# Shaping a nanobody's interface with BolA

The target was an insect (Hexapoda) BolA protein. The site combined its N-terminal tip and first helix with a helix from later in the chain, offering hydrophobic patches edged by charged side chains. Every structure and outcome here came from a structural model, so the effects are plausible predictions that nobody has measured.

Target sequence: MATRVLRIRTLMQGPLSASHVDIINESHMHGVPPDSETHLKVVVVSPQFDGLSLLKRHQKVQELLKEELESGLHALSIIAKTEAEWAKMSGPVDPSPKCMGGFGK

Starting nanobody, numbered sequentially rather than by an antibody scheme: EVQLVESGGGVVQPGGSLRLSCVASRISYSRYIMAWYRQTPGNQRDWLATITRKGSEFYADSVKGRFTVSRDNAKNTVYLQMNSLRPEDTALYYCRDLLNDYWGQGTLVTVSS

This is the structural model for those sequences.
Amino acid sequence: MATRVLRIRTLMQGPLSASHVDIINESHMHGVPPDSETHLKVVVVSPQFDGLSLLKRHQKVQELLKEELESGLHALSIIAKTEAEWAKMSGPVDPSPKCMGGFGK
Amino acid sequence: EVQLVESGGGVVQPGGSLRLSCVASRISYSRYIMAWYRQTPGNQRDWLATITRKGSEFYADSVKGRFTVSRDNAKNTVYLQMNSLRPEDTALYYCRDLLNDYWGQGTLVTVSS
């Protein structure tokens, strides 16, 4: 009844107390029906990641999603950020040095 | 038309135990993800524990090792066993259907000498 995307969002927002969740269905890129929910990227921002290594953050997310991984989620890509890290990516500082002189090099 | 009814709250001394129940009246298995929350006056509701339909359990760090969530699908009931209770566990306890965003009315737990 509930979609995999809805179940994942719910687990990020509840148990992880996530302040931002974006779930991108990438299944269309893998030779399956585009709505199959078999290949997902999860972007999650949570205060529960404070002080955790990237590995520990990914482990927290993967543990919450173990039933999905056992039942048809074939590929899971995780972007797990703290609120402080997320704020820096969206902050008022001009994000592109190329806009200020091409430092992108 | 969905009702979640918590029960089992009461007054208990520090170190004591209580078991809370949450009965769902009209939902036959649309409850994939059930959770317990608590709220103290002036604060947001804090997540405590989650149990999935398949029985996976997740806990907030503040209650891990003291609280256990379980379910009895035949009775449409979710339980929260609370052990080693502390005064800071005093709160109104809610169950929630996370997917459908239904809340119960709450059951009060008071831990005091």

At the start, the binder's Ile33 in CDR1 lay against target Arg7, Thr10 and Leu11. In CDR2, Thr52 and Ser56 hydrogen-bonded to target Glu67, and Phe58 rested on target Glu63 and Leu64. Leu98 and Leu99 in CDR3 met the target's first helix. All substitutions were in the binder, and each trial was compared with the working design, the best so far.

## The edges of CDR1 and CDR2

On the matter of Lys54 to Leu with Gly55 to His, predicted binding suffered. Lys54 had leaned on target Glu67, which Gly55 only grazed, and the variant could not be placed reliably. Losing a positive charge beside an acid may have hurt, as may replacing a flexible loop glycine.

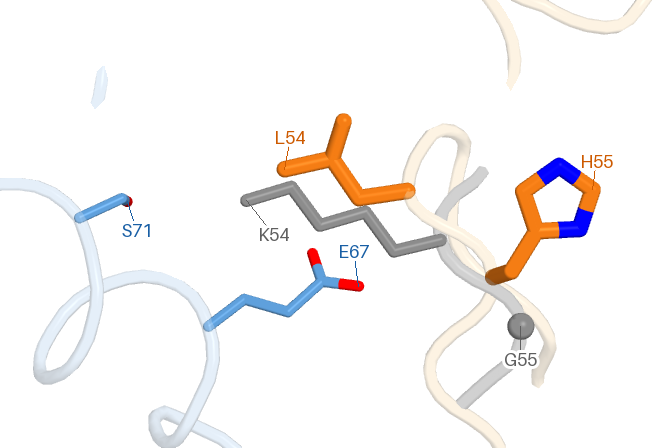
Lys54 to Leu and Gly55 to His near target Glu67 and Ser71, with old side chains gray, new ones orange and target residues blue. Dashes in these pictures mark polar contacts in a single prediction; the text goes by what most predictions agree on, which may be fewer bonds.

Here's my read on Tyr32 to Leu with Lys54 to Asn: probably a large loss in predicted affinity. Tyr32 had brushed target Met1 and Ala2. With both it and the lysine replaced, no dependable binding arrangement emerged, and either substitution could have been responsible.

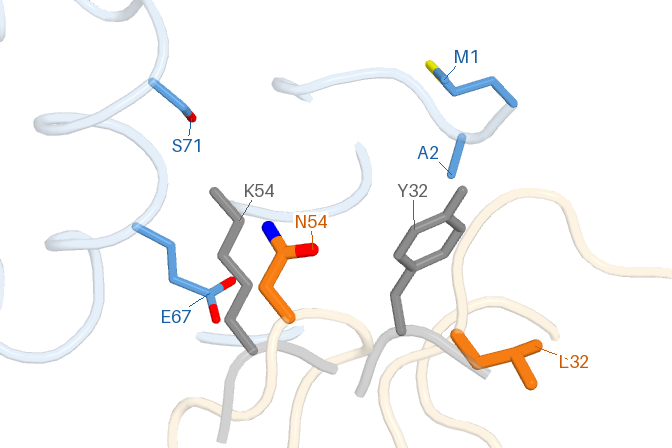
Tyr32 to Leu and Lys54 to Asn, with target Met1, Ala2, Glu67 and Ser71.

In our computational screen, Arg31 to Phe was predicted to strengthen binding, and it entered the working design. Neither side chain at this CDR1 position touched the target consistently, and Leu99 lost its contact with target Thr10, so the contacts did not explain the gain.

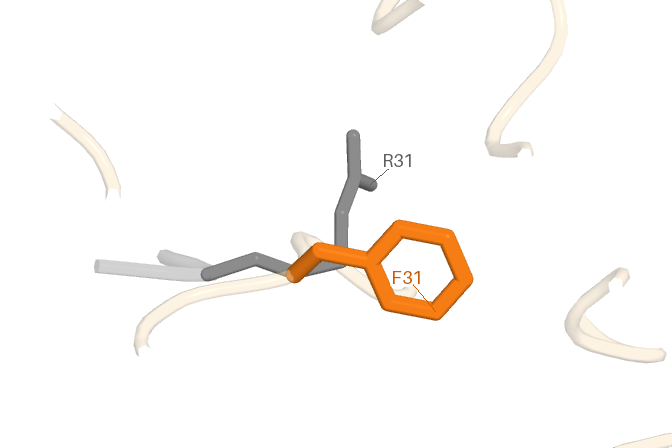
Arg31 to Phe, with no target residue close enough to draw.

## The faces against the target's first helix and Glu67

The predicted binding outcome for Ile33 to Pro with Thr52 to Arg was a large loss. Ile33 had covered target Arg7 and Thr10, while Thr52 hydrogen-bonded to target Glu67. The variant's placement was uncertain. Proline removes a backbone hydrogen-bond donor and arginine needs far more room than threonine, so both were plausible culprits.

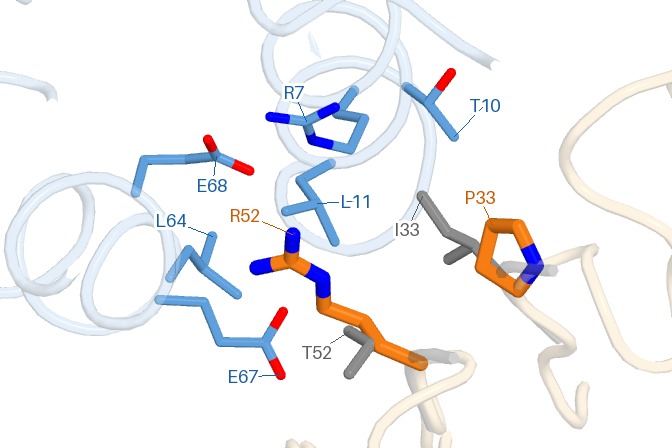
Ile33 to Pro and Thr52 to Arg laid onto the earlier pose, with target Arg7, Thr10, Leu11 and Glu67.

Introduced into the working design, Ile33 to Asp with Gly55 to Ser produced a large predicted loss in binding, with no trustworthy pose. Aspartate might seem a partner for target Arg7, but it probably made a poor replacement for isoleucine's hydrocarbon surface. Serine's effect beside target Glu67 could not be separated out.

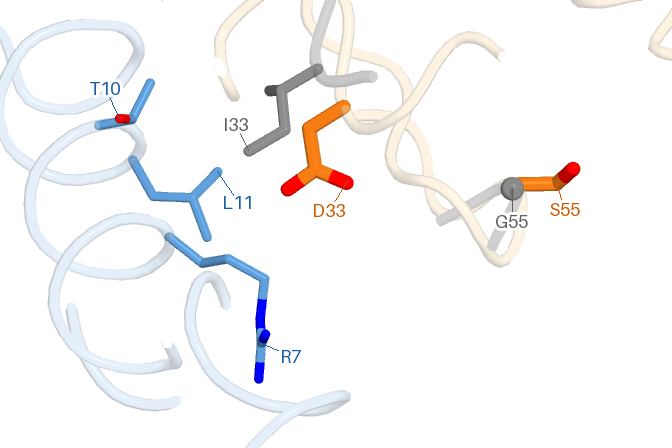
Ile33 to Asp and Gly55 to Ser, with target Arg7, Thr10 and Leu11.

The variant with Thr52 to Leu and Leu98 to Ile was a much weaker predicted binder, and its position was unresolved. Leucine could not supply Thr52's side-chain hydrogen bond to target Glu67. Isoleucine also shifted the branching of a side chain that had rested on target Thr10.

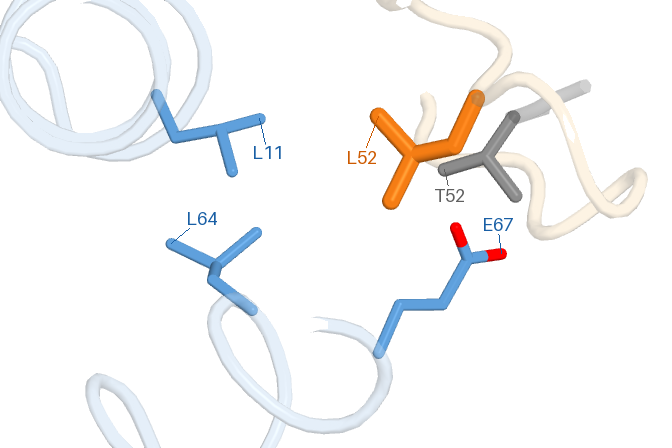
Thr52 to Leu, with target Leu11, Leu64 and Glu67.

For Gly55 to Tyr with Ser56 to Arg, predicted binding suffered badly. Ser56 had held target Glu67 through both side-chain and backbone hydrogen bonds. The variant never settled convincingly, suggesting that arginine's favorable charge could not make up for two bulky residues in a compact loop.

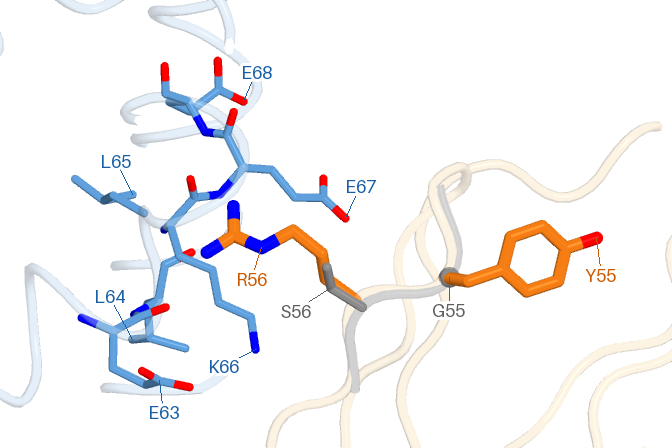
Gly55 to Tyr and Ser56 to Arg laid onto the earlier pose, with target Glu63 through Glu68.

My read on Thr50 to Met with Leu98 to Glu was a large drop in predicted affinity. Both new residues kept their predecessors' partners, target Pro15 and Thr10 respectively. Phe58 left target Lys66 for target Leu11 and Pro15, and Leu99 gained target Arg7. The contacts gave no clear explanation, though partly burying a glutamate could have been costly.

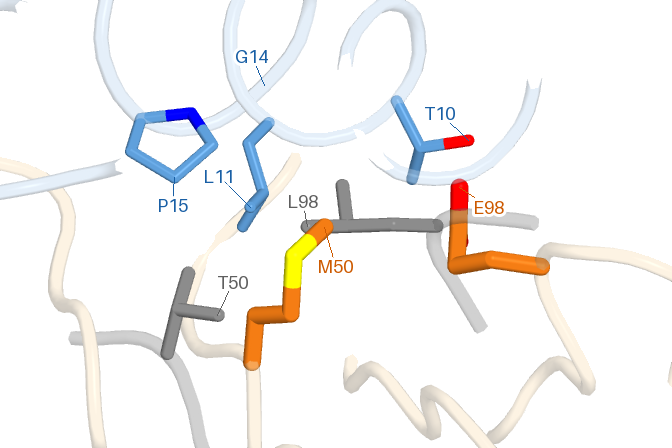
Thr50 to Met and Leu98 to Glu, with target Thr10, Leu11, Gly14 and Pro15.

Ile33 to Thr was predicted to weaken binding sharply, leaving no reliable pose. This lone substitution was informative because threonine keeps isoleucine's branching but is smaller and polar. The patch at target Arg7 and Thr10 apparently needed more hydrophobic coverage.

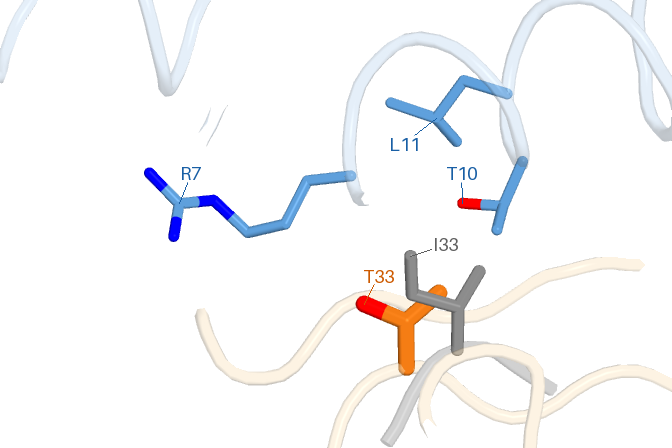
Ile33 to Thr, with target Arg7, Thr10 and Leu11.

The computed outcome for Ile33 to Leu with Thr50 to Ser was a large loss, and the complex was poorly defined. Both substitutions were conservative, but leucine changed the shape facing target Arg7 and Thr10, and serine removed a methyl group near target Pro15. Fit may have mattered as much as hydrophobicity.

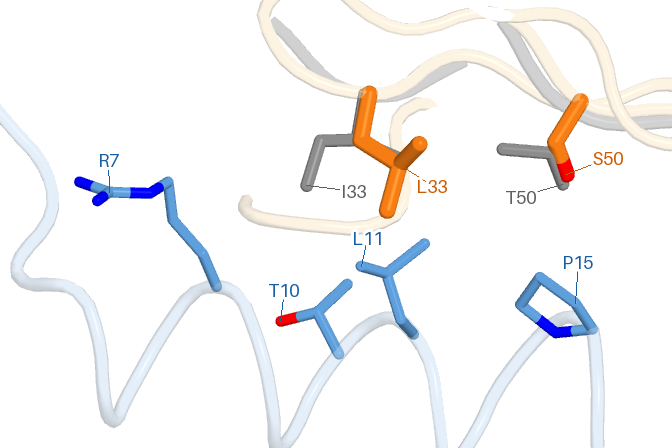
Ile33 to Leu and Thr50 to Ser, with target Arg7, Thr10, Leu11 and Pro15.

Introduced together, Thr50 to Leu and Ser56 to Tyr produced a steep fall in predicted binding. Small hydroxyl-bearing residues had met target Pro15 and Glu67, and their larger replacements gave no credible pose. Tyrosine kept a hydroxyl, but probably held it too far out to reproduce serine's hydrogen bond.

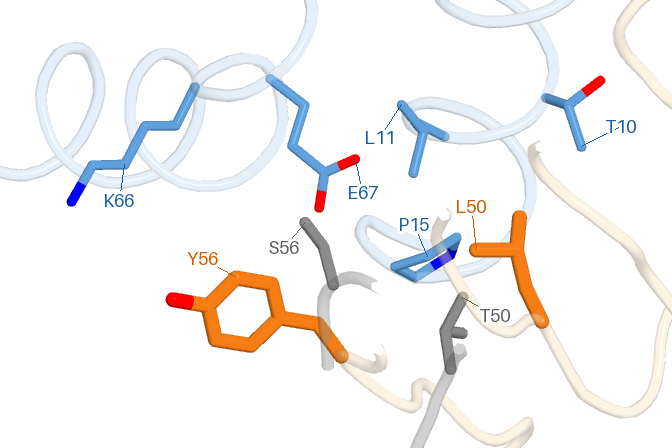
Thr50 to Leu and Ser56 to Tyr, with target Pro15, Lys66 and Glu67.

## The rim, from the target's N-terminus to its later helix

The variant with Tyr32 to Ile and Phe58 to Ser was a weaker predicted binder. Tyr32 had lain against target Ala2 and Arg7, whereas isoleucine made no lasting contact. Phe58 had covered target Leu64 and Lys66, but serine only skimmed target Glu63 and Leu64. Ser56 also lost a hydrogen bond to target Glu67. These losses apparently outweighed new contacts, including a backbone hydrogen bond from Glu57 to target Lys66.

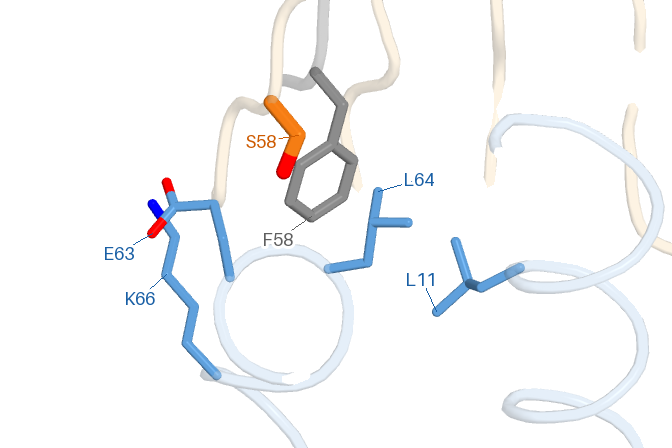
Phe58 to Ser, with target Leu11, Glu63, Leu64 and Lys66.

On the matter of Tyr32 to Glu with Lys54 to Gly, predicted binding improved, and both were carried forward. Glu32 gave up tyrosine's contact with target Arg7 but stayed against target Ala2 and hydrogen-bonded to its backbone. Gly54 scarcely reached target Glu67, while Leu99 regained target Thr10. The new hydrogen bond was an appealing explanation, although neither substitution was tested alone.

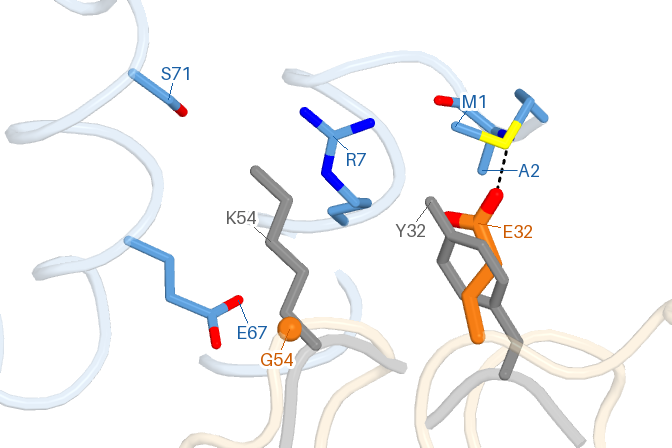
Tyr32 to Glu and Lys54 to Gly, with target Met1, Ala2, Arg7, Glu67 and Ser71.

Here's my read on Thr52 to Lys with Gly54 to His: probably a large loss in predicted affinity. Thr52's hydrogen bond to target Glu67 gave way to an uncertain pose. Lysine's charge suited that acid, but its length may not have, and histidine added bulk nearby.

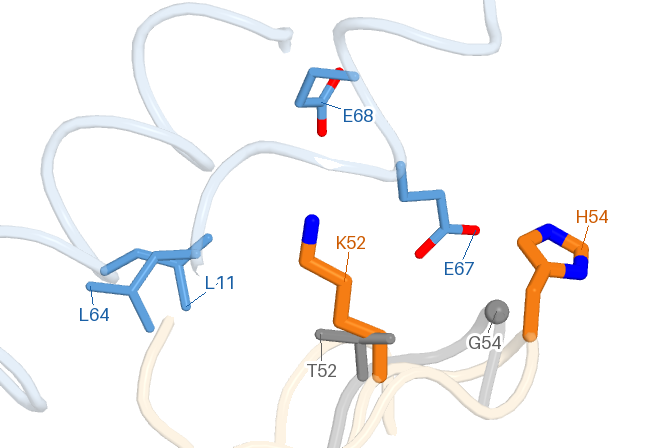
Thr52 to Lys and Gly54 to His, with target Leu11, Leu64, Glu67 and Glu68.

Glu32 to Leu alone was predicted to weaken binding greatly, and the binder could not be positioned dependably. Leucine's side chain cannot hydrogen-bond to the backbone of target Ala2. Given the earlier leucine and isoleucine variants, this position seemed to prefer a side chain with a polar tip, as both tyrosine and glutamate have.

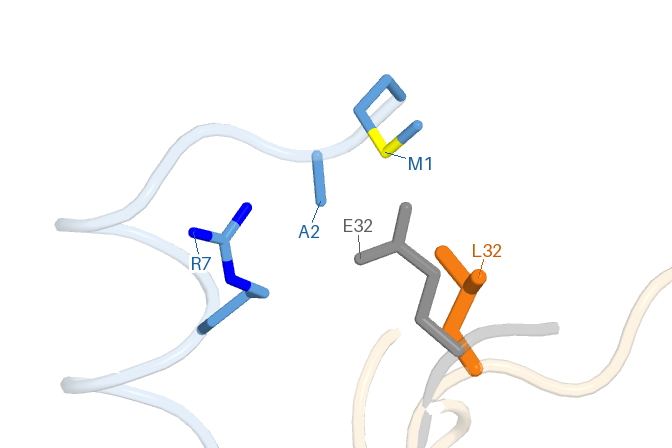
Glu32 to Leu, with target Met1, Ala2 and Arg7.

## The center of the interface and its CDR2 flank

The predicted outcome for Ile33 to Phe with Gly54 to Lys was a large gain, and both joined the working design. Phe33 met target Arg7, Thr10 and Leu11, as isoleucine had, perhaps covering them more fully with its flat ring. The restored Lys54 again leaned on target Glu67, and framework Asp61 gained a salt bridge to target Lys60. Ser56 lost its backbone hydrogen bond, and Leu98 left target Thr10. Credit belonged to the pair.

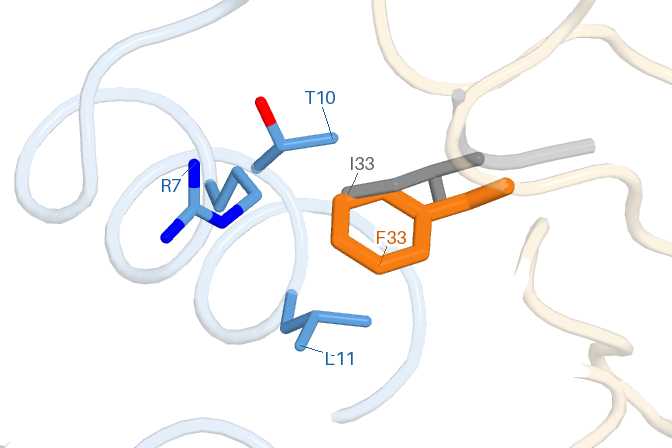
Ile33 to Phe, with target Arg7, Thr10 and Leu11.

Introduced into the working design, Phe33 to Leu with Phe58 to Arg produced a large predicted loss, with no well-defined complex. One ring had covered the target's first helix, and the other target Glu63, Leu64 and Lys66. Leucine offered less surface, while arginine may have brought an unwelcome charge near that leucine and lysine.

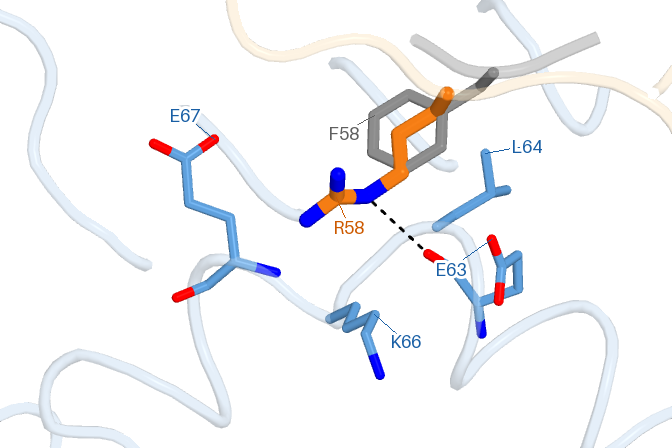
Phe58 to Arg, with target Glu63, Leu64, Lys66 and Glu67.

The variant with Thr50 to Val and Phe58 to Val was a roughly equivalent predicted binder and was not kept. Position 50 traded a glancing contact with target Pro15 for one with target Leu64. Val58 retained target Glu63 and Leu64 but lost target Lys66. Framework Trp47 reached target Leu64, and Glu57's backbone hydrogen-bonded to target Lys66, perhaps compensating for the missing ring.

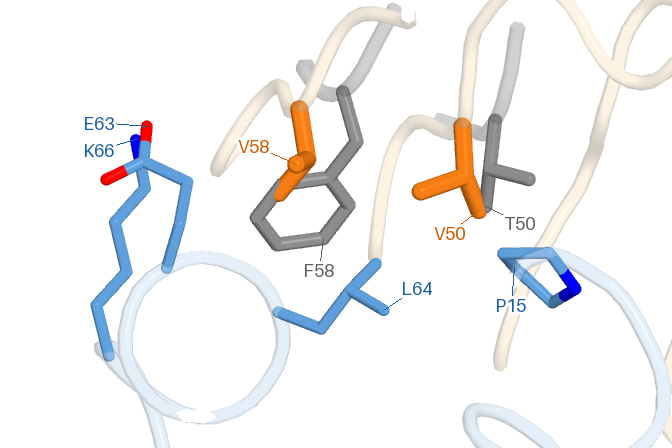
Thr50 to Val and Phe58 to Val, with target Pro15, Glu63, Leu64 and Lys66.

For Phe33 to Met with Thr52 to Arg, predicted binding suffered. Methionine kept the ring's partners. Arg52 replaced threonine's hydrogen bond with salt bridges to target Glu67 and Glu68, but came close to target Arg7, a like charge. Ser56 regained its backbone hydrogen bond, while Glu32 lost its packing against target Ala2 and Leu99 left target Leu6. Repulsion or looser packing may have outweighed the new bonds.

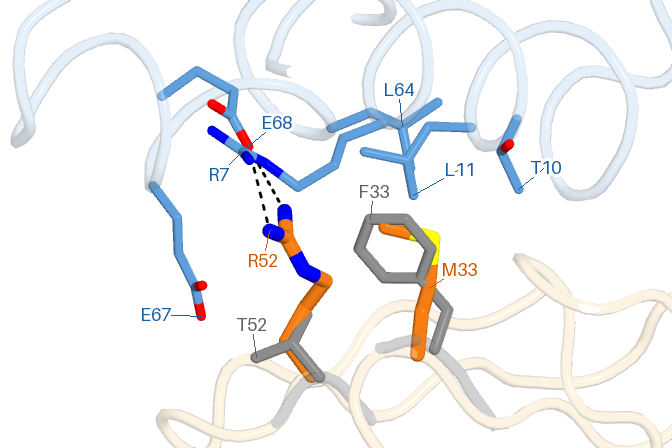
Phe33 to Met and Thr52 to Arg, with target Arg7, Thr10, Leu11, Glu67 and Glu68.

## What this target wants from a binder

The best design carried Arg31 to Phe, Tyr32 to Glu and Ile33 to Phe, with Lys54 back in place. It was predicted to bind far better than the start, through a confidently modelled interface.

Final sequence: EVQLVESGGGVVQPGGSLRLSCVASRISYSFEFMAWYRQTPGNQRDWLATITRKGSEFYADSVKGRFTVSRDNAKNTVYLQMNSLRPEDTALYYCRDLLNDYWGQGTLVTVSS

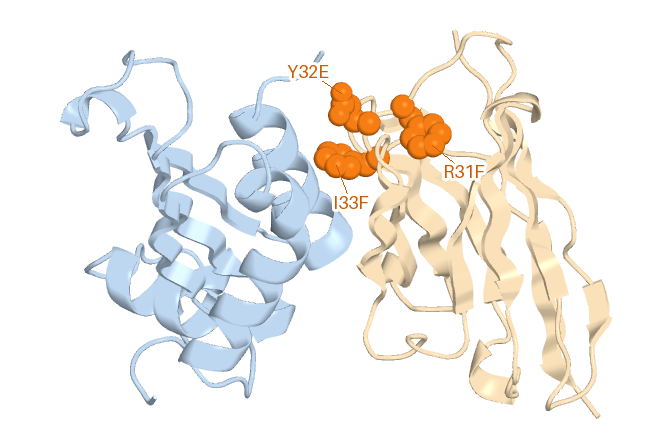
The final complex, with the target pale blue, the binder pale orange and side chains differing from the start as orange spheres.

The predictions favored a substantial hydrophobic side chain at binder position 33, with phenylalanine in the best design, against target Arg7, Thr10 and Leu11. They favored a polar-tipped residue such as Glu32 beside target Ala2, and Phe31 for reasons the contacts left unexplained. At target Glu67, they favored small hydrogen-bonding residues, Thr52 and Ser56, with Lys54 alongside. Position 58 suited a hydrophobic residue over target Leu64, though valine sufficed when paired with Val50.

Leu99 against the target's first helix, and Trp47 and Leu98 against target Pro15, completed the packing. The binder's framework added salt bridges from Asp61 to target Lys60 and from Lys64 to target Glu63.

The predictions argued against leucine or isoleucine at 32, small or polar residues at 33, replacing Gly55, and bulk at 50, 52 or 56, although most of that evidence came from paired substitutions. Around target Glu67, they favored compact hydrogen bonding over long, positively charged side chains at 52 or 56.